User: A loop phenylalanine, the first of an adjacent pair, marks this site on a ubiquitin-like domain-containing protein from Fagales.

The target sequence is: MVLFKITGGELKPEIEMPPSATILKLKEKIYELLKVEVGRQTLMFGHILMENDRIIDSYFFPQFIMLSLTVTPLLGQPKVNISLKSIDKVENIRIRETQKVAELREKISRRWGIPIKQITLFRLSEEMDDNLLLSAYYISQDSEIEVQIQIDPR

The starting binder is: DSELLKTEEDREFMKEFAKELLEVLEEYEGDFEKIKEAFKEVVEKFEKEASEGQKDIFEAYRESLVLYFEEDVGDDEEKQKIYKKHLKEFLKRL

A model of the two together, with the target as the first chain:
Amino acid sequence: MVLFKITGGELKPEIEMPPSATILKLKEKIYELLKVEVGRQTLMFGHILMENDRIIDSYFFPQFIMLSLTVTPLLGQPKVNISLKSIDKVENIRIRETQKVAELREKISRRWGIPIKQITLFRLSEEMDDNLLLSAYYISQDSEIEVQIQIDPR
Amino acid sequence: DSELLKTEEDREFMKEFAKELLEVLEEYEGDFEKIKEAFKEVVEKFEKEASEGQKDIFEAYRESLVLYFEEDVGDDEEKQKIYKKHLKEFLKRL
Repeated sequence: MVLFKITGGELKPEIEMPPSATILKLKEKIYELLKVEVGRQTLMFGHILMENDRIIDSYFFPQFIMLSLTVTPLLGQPKVNISLKSIDKVENIRIRETQKVAELREKISRRWGIPIKQITLFRLSEEMDDNLLLSAYYISQDSEIEVQIQIDPR
Repeated sequence: DSELLKTEEDREFMKEFAKELLEVLEEYEGDFEKIKEAFKEVVEKFEKEASEGQKDIFEAYRESLVLYFEEDVGDDEEKQKIYKKHLKEFLKRL
């Protein structure tokens, strides 16, 4: 097995692949994890483009490898549908990948009627930084964001 | 031939780099701080020896071999044993 650490964004997910698999298969695993469409994914080892039809083993990687992921922006920066998952509900909302995390928190606050300071957002279990763009967390069509609500127990 | 290490010269350069990393692991076994310091010296040596055409690929392999060791393996003896085993396997392929 080869362990890939995916870089290029705020999330650095780790994916194990058999060395007999193609780069395309690795991109399919990234889609399963991040919901970023395969056709939007560019994987680089340093400055070397990883080609979809190549077998991982053909690159002579060490067992631990860092690849950078760049996601091709959508034309016109349209709104996409994402899933907000909290303990008691799942709700879909529309946002642009280029919006800040703070803007999403504010939208949830208004939509759910919850004070913004009680809302914490997580992407793949990592707390999201208000000052960063949603795209820094690989947010795309059908991405899931975990919403934690800190309600004062009275 | 590798899609990344396309010439015999490139393969030999990387083989020597990985050999020196392995020698450090064997010499300072169990001493993470000495390994980390010695790895820095190996990186500096090979950075100077890399040809202009080797610089980008060396940097990429260095990140996966050395930065990974510092950040993800660390002072964990069991992870260090696994890293050493994998480094030996990488050397055999080169």

What surrounds that residue?

Expert: Target F60 sits among Y59, F61 and P62, with F45 and M66 also facing the binder. All structures and outcomes here are computed, with no experimental measurement behind them.

User: The first candidate makes L4M, S64L and D72Y. Loop residue L4 touches target F45, I48, Y59 and F61. In helix 3, S64 hydrogen-bonds to target M66's backbone and D72 pairs with target K5. Is affinity gained or lost?

Expert: Predicted affinity falls sharply, so the start remains the running best. M4 keeps its partners, but the hydrogen bond and salt bridge vanish. Leucine may misfit serine's polar niche, though no mutation is isolated.

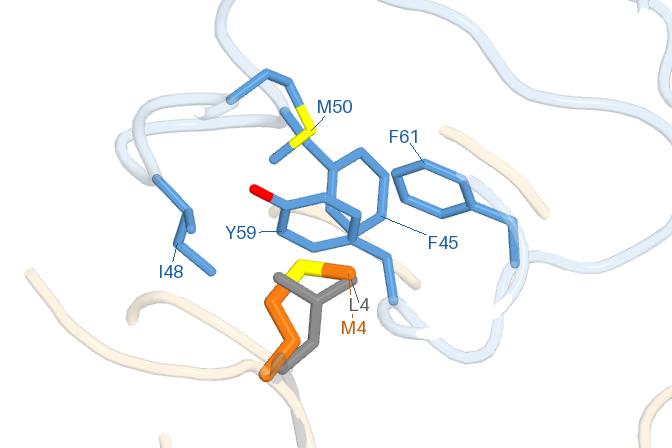
L4M beside target F45, I48, Y59 and F61, with the old side chain gray, the new orange and the target blue. Here and below, any dashes link polar atoms that lie close in one sampled model; the text follows the consensus of the predictions, so the two can differ.

User: E3 forms a salt bridge with target R54, and L67 touches target M66. How would E3Q with L67K change engagement?

Expert: Modelled engagement is about the same, and neither is kept. Q3 loses the bridge and K67 only grazes M66, suggesting both interactions are dispensable.

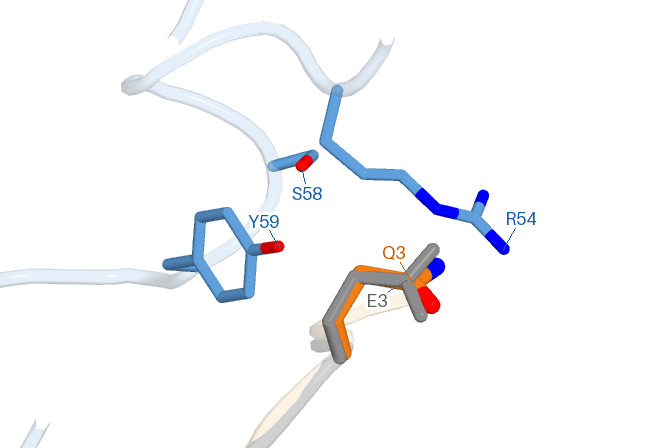
E3Q beside target R54, S58 and Y59.

User: E3 also lies against target S58 and Y59, and helix 3's A60 against target F45. Should E3Y with A60I improve the binder?

Expert: No, expect a steep decline, with no reliable pose. Isoleucine may crowd F45, though the tyrosine could also be responsible.

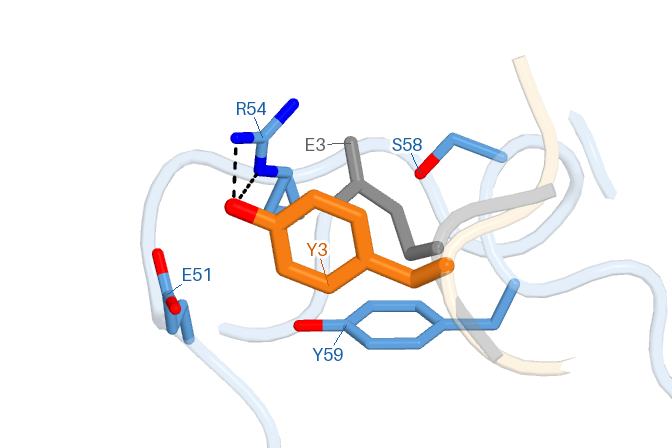
E3Y beside target R54, S58 and Y59.

User: L4I alters the hydrophobic loop contact, and F90Y a helix 4 ring touching target F61 and P62. What happens to affinity?

Expert: Predicted affinity is conserved, and the running best stands. I4 loses F61, while Y90 hydrogen-bonds to target F60's backbone, perhaps an even trade.

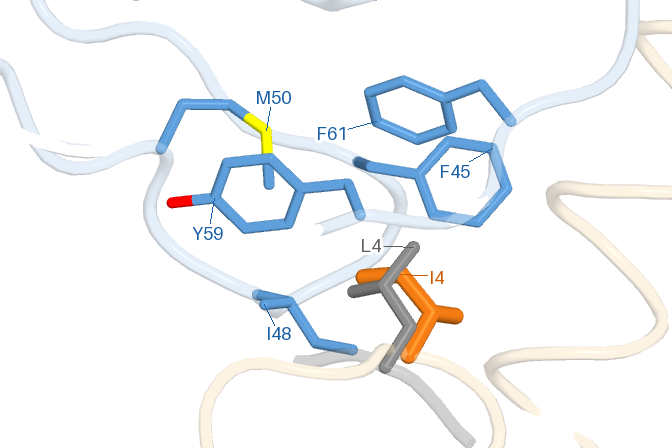
L4I beside target F45, I48, Y59 and F61.

User: Binder Y61 touches target F45 and P62 and hydrogen-bonds to the backbone at Y59 and F60. L65 also meets P62. How would Y61L with L65W affect engagement?

Expert: Modelled engagement is far weaker, and the placement is uncertain. Leucine cannot make those hydrogen bonds, and tryptophan may be too bulky.

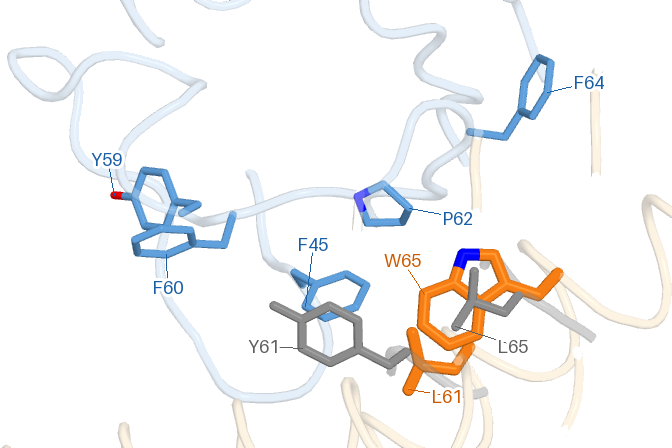
Y61L and L65W near target F45, F60 and P62.

User: A60 rests on target F45, and helix 4's H86 on target Q63 and F64. Would A60G with H86D help?

Expert: Yes, improvement is expected, and this becomes the running best. G60 skims F45, D86 keeps only Q63, and binder E59 and E63 now reach target G46, H47 and M66. Losing the methyl may let helix 3 settle closer, though D86 could contribute.

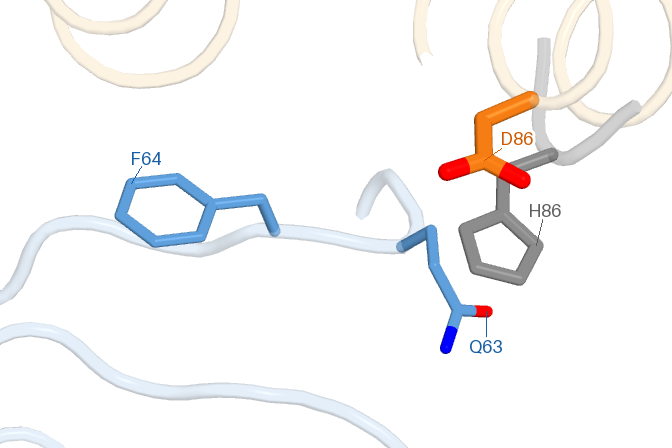
H86D beside target Q63 and F64.

User: Do E3D, L65V and L67Q, at residues touching target R54, P62 and M66 respectively, gain or lose affinity?

Expert: They lose predicted affinity and are dropped. D3 keeps the salt bridge, but V65 and Q67 scarcely reach their partners, so thinner packing may be the cost.

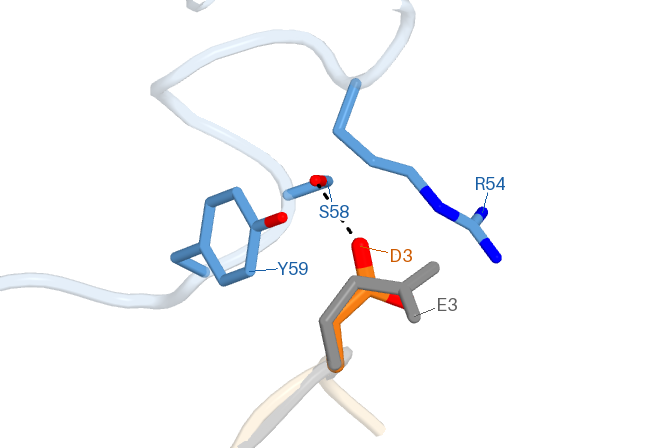
E3D beside target R54, S58 and Y59.

User: G60 skims target F45 and G46. Helix 4's R93 lies on target F60 and hydrogen-bonds to F61's backbone. What do G60L and R93F do to engagement?

Expert: They weaken it greatly in the prediction, leaving no trustworthy pose. Leucine may crowd the target loop, and phenylalanine cannot replace arginine's hydrogen bond.

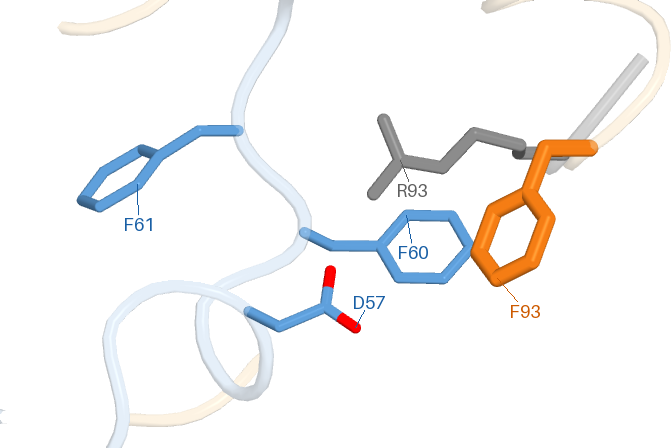
R93F, overlaid on the earlier design's pose, near target D57, F60 and F61.

User: E63 touches target M66, and D72 pairs with target K5 but sits near the like-charged E14. Should E63M with D72V improve things?

Expert: No meaningful change is expected, and neither is kept. M63 still meets M66 and V72 touches K5. Removing the repulsion may offset losing the salt bridge.

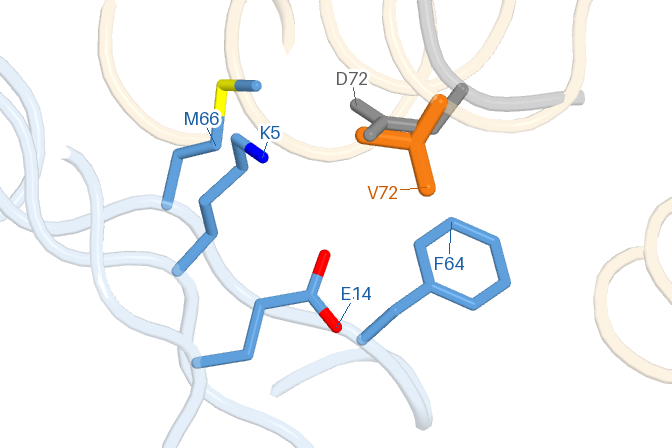
D72V beside target K5 and E14.

User: Helix 3's D56 touches target H47 and I48, and L65 meets target P62. How does affinity fare with D56E and L65V?

Expert: Predicted affinity drops, so both are discarded. E56 largely slips off its partners, while V65 still touches P62. Both candidates with V65 decline, hinting that leucine's reach matters.

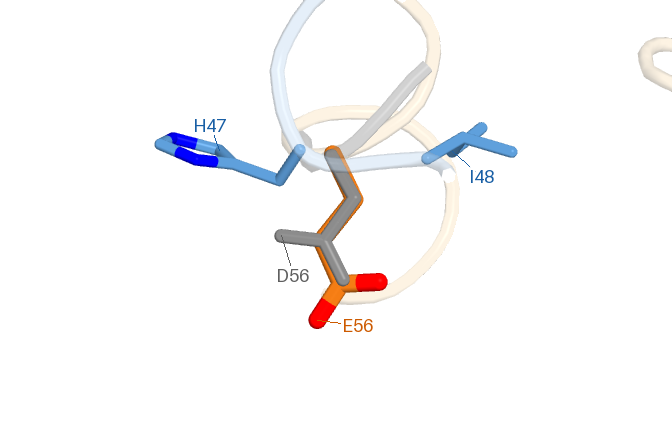
D56E beside target H47 and I48.

User: D72 pairs with target K5, and F90 now covers target F60, F61 and P62. How would D72W with F90L alter engagement?

Expert: Modelled engagement weakens. W72 rests on K5, and L90 retains only P62. Since valine appears tolerated at 72, the lost ring at 90 is a plausible cause, as is tryptophan's bulk.

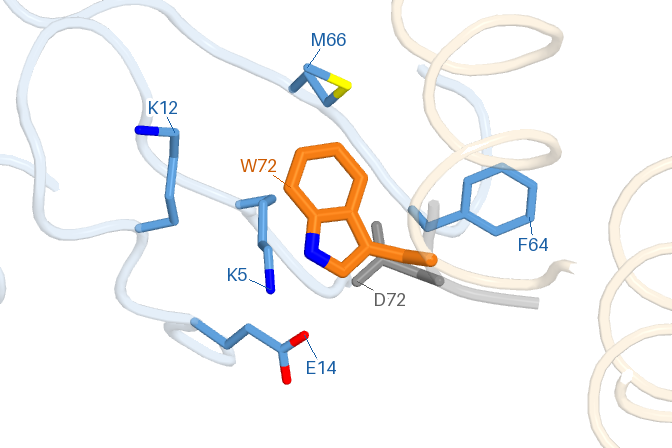
D72W beside target K5 and E14.

User: E3 pairs with target R54, and helix 3's I57 touches target I48. Should we expect improvement from E3L with I57A?

Expert: Yes, a gain is predicted, giving a new running best. L3 lies against target R54 and Y59, while A57 brushes F45 and I48. Leucine may suit arginine's aliphatic stem and tyrosine's ring, but the credit cannot be divided.

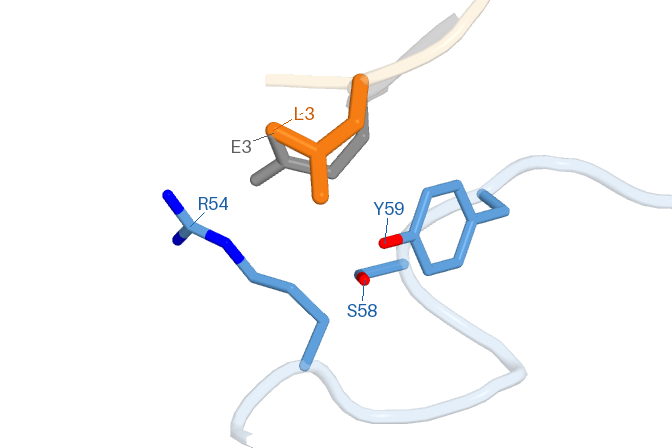
E3L beside target R54, S58 and Y59.

User: L3 touches target R54 and Y59, and L4 the patch around target F45. Do L3Y and L4F raise or lower affinity?

Expert: They lower predicted affinity and are dropped. Both rings keep those partners and F4 adds target M50, so the contacts do not explain the loss.

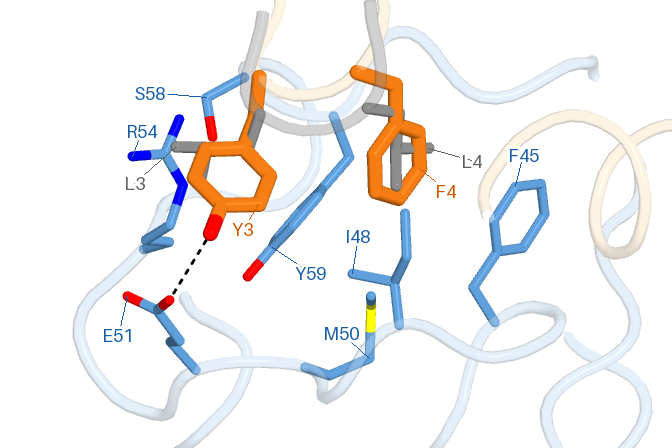
L3Y and L4F near target F45, M50, R54 and Y59.

User: G60 skims target F45 and G46, and terminal L94 touches target F60. What would G60N with L94I do to engagement?

Expert: Computed engagement falls steeply, without a dependable pose. Every candidate with a residue larger than alanine at 60 does this, suggesting tight space, though each carries a second mutation.

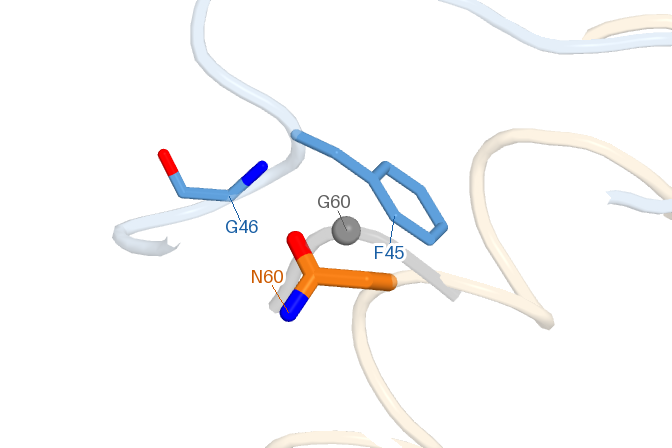
G60N beside target F45 and G46.

User: D1 and helix 1's D10 make no lasting target contact, while E63 touches target M66. Would D1Q, D10F and E63K improve the binder?

Expert: Yes, improvement is expected, and all join the running best. K63 still meets M66, Q1 and F10 stay clear, and binder L3 and A57 pick up target S58 and I48. Reduced negative charge might help, but the contacts give no clear cause.

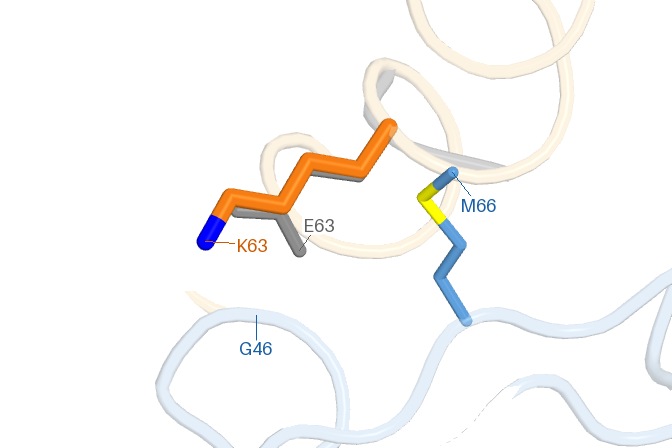
E63K beside target G46 and M66.

User: Loop residue L5 and R93 both touch target F60, and R93 hydrogen-bonds to F61's backbone. Do L5F and R93A gain or lose affinity?

Expert: Predicted affinity falls sharply. F5 adds target P62, A93 lies by Q63 and F64, and binder L3 leaves target R54 and S58. The binder seems to shift, perhaps for lack of arginine's anchoring.

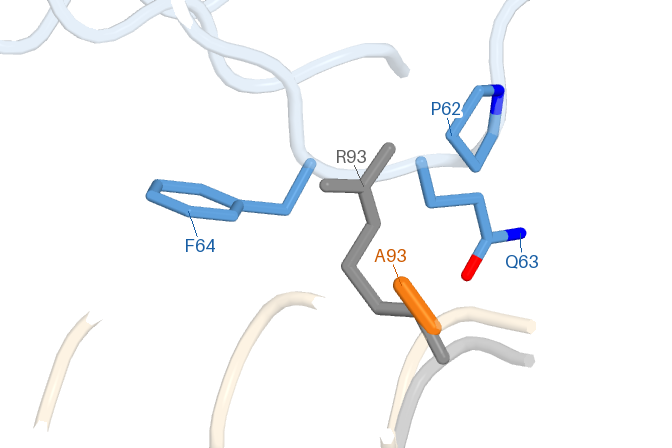
R93A near target P62, Q63 and F64, with the old binder overlaid on the new pose.

User: Helix 1's R11 touches target F60, and S64 hydrogen-bonds to target M66's backbone. How would R11N with S64T change engagement?

Expert: Modelled engagement weakens greatly, and no convincing pose emerges. Asparagine may fall short of F60, or threonine's extra methyl may crowd serine's niche.

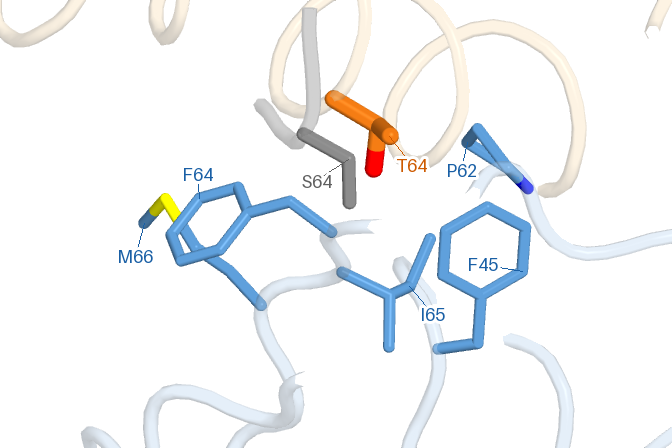
S64T near target F45, P62, I65 and M66.

User: Which design is best overall?

Expert: The one carrying D1Q, E3L, D10F, I57A, A60G, E63K and H86D. It is predicted to bind far better than the start, with a confidently modelled interface.

Its sequence is: QSLLLKTEEFREFMKEFAKELLEVLEEYEGDFEKIKEAFKEVVEKFEKEASEGQKDAFEGYRKSLVLYFEEDVGDDEEKQKIYKKDLKEFLKRL

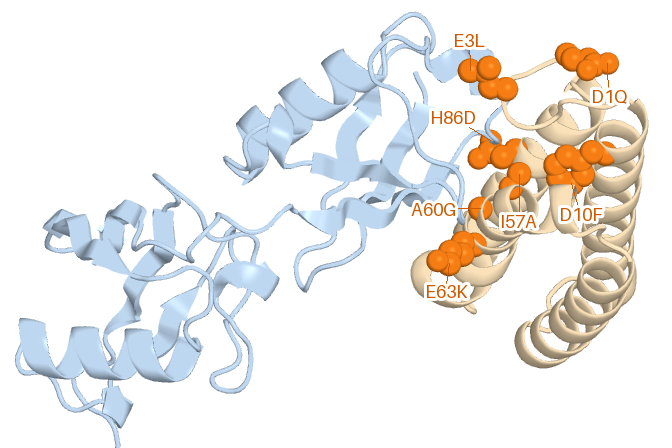
The final complex, with the target pale blue, the binder pale orange and the changed side chains as orange spheres.

User: What does this target want from a binder?

Expert: The predictions favor leucines at binder positions 3, 4 and 65, covering target Y59, F45 and P62, and an aromatic ring at 90. Target F60 is best surrounded by binder L5, R11, F90, R93 and L94. Binder Y61, S64 and R93 supply hydrogen bonds to the target backbone that appear worth keeping, and the favored designs have small residues at 57 and 60.

Salt bridges to target R54 and K5 look optional. Because the mutations come in groups, each preference is an inference, but the predictions argue against bulk at binder 60 or 64, aromatic rings at 3, valine at 65 and loss of arginine at 93.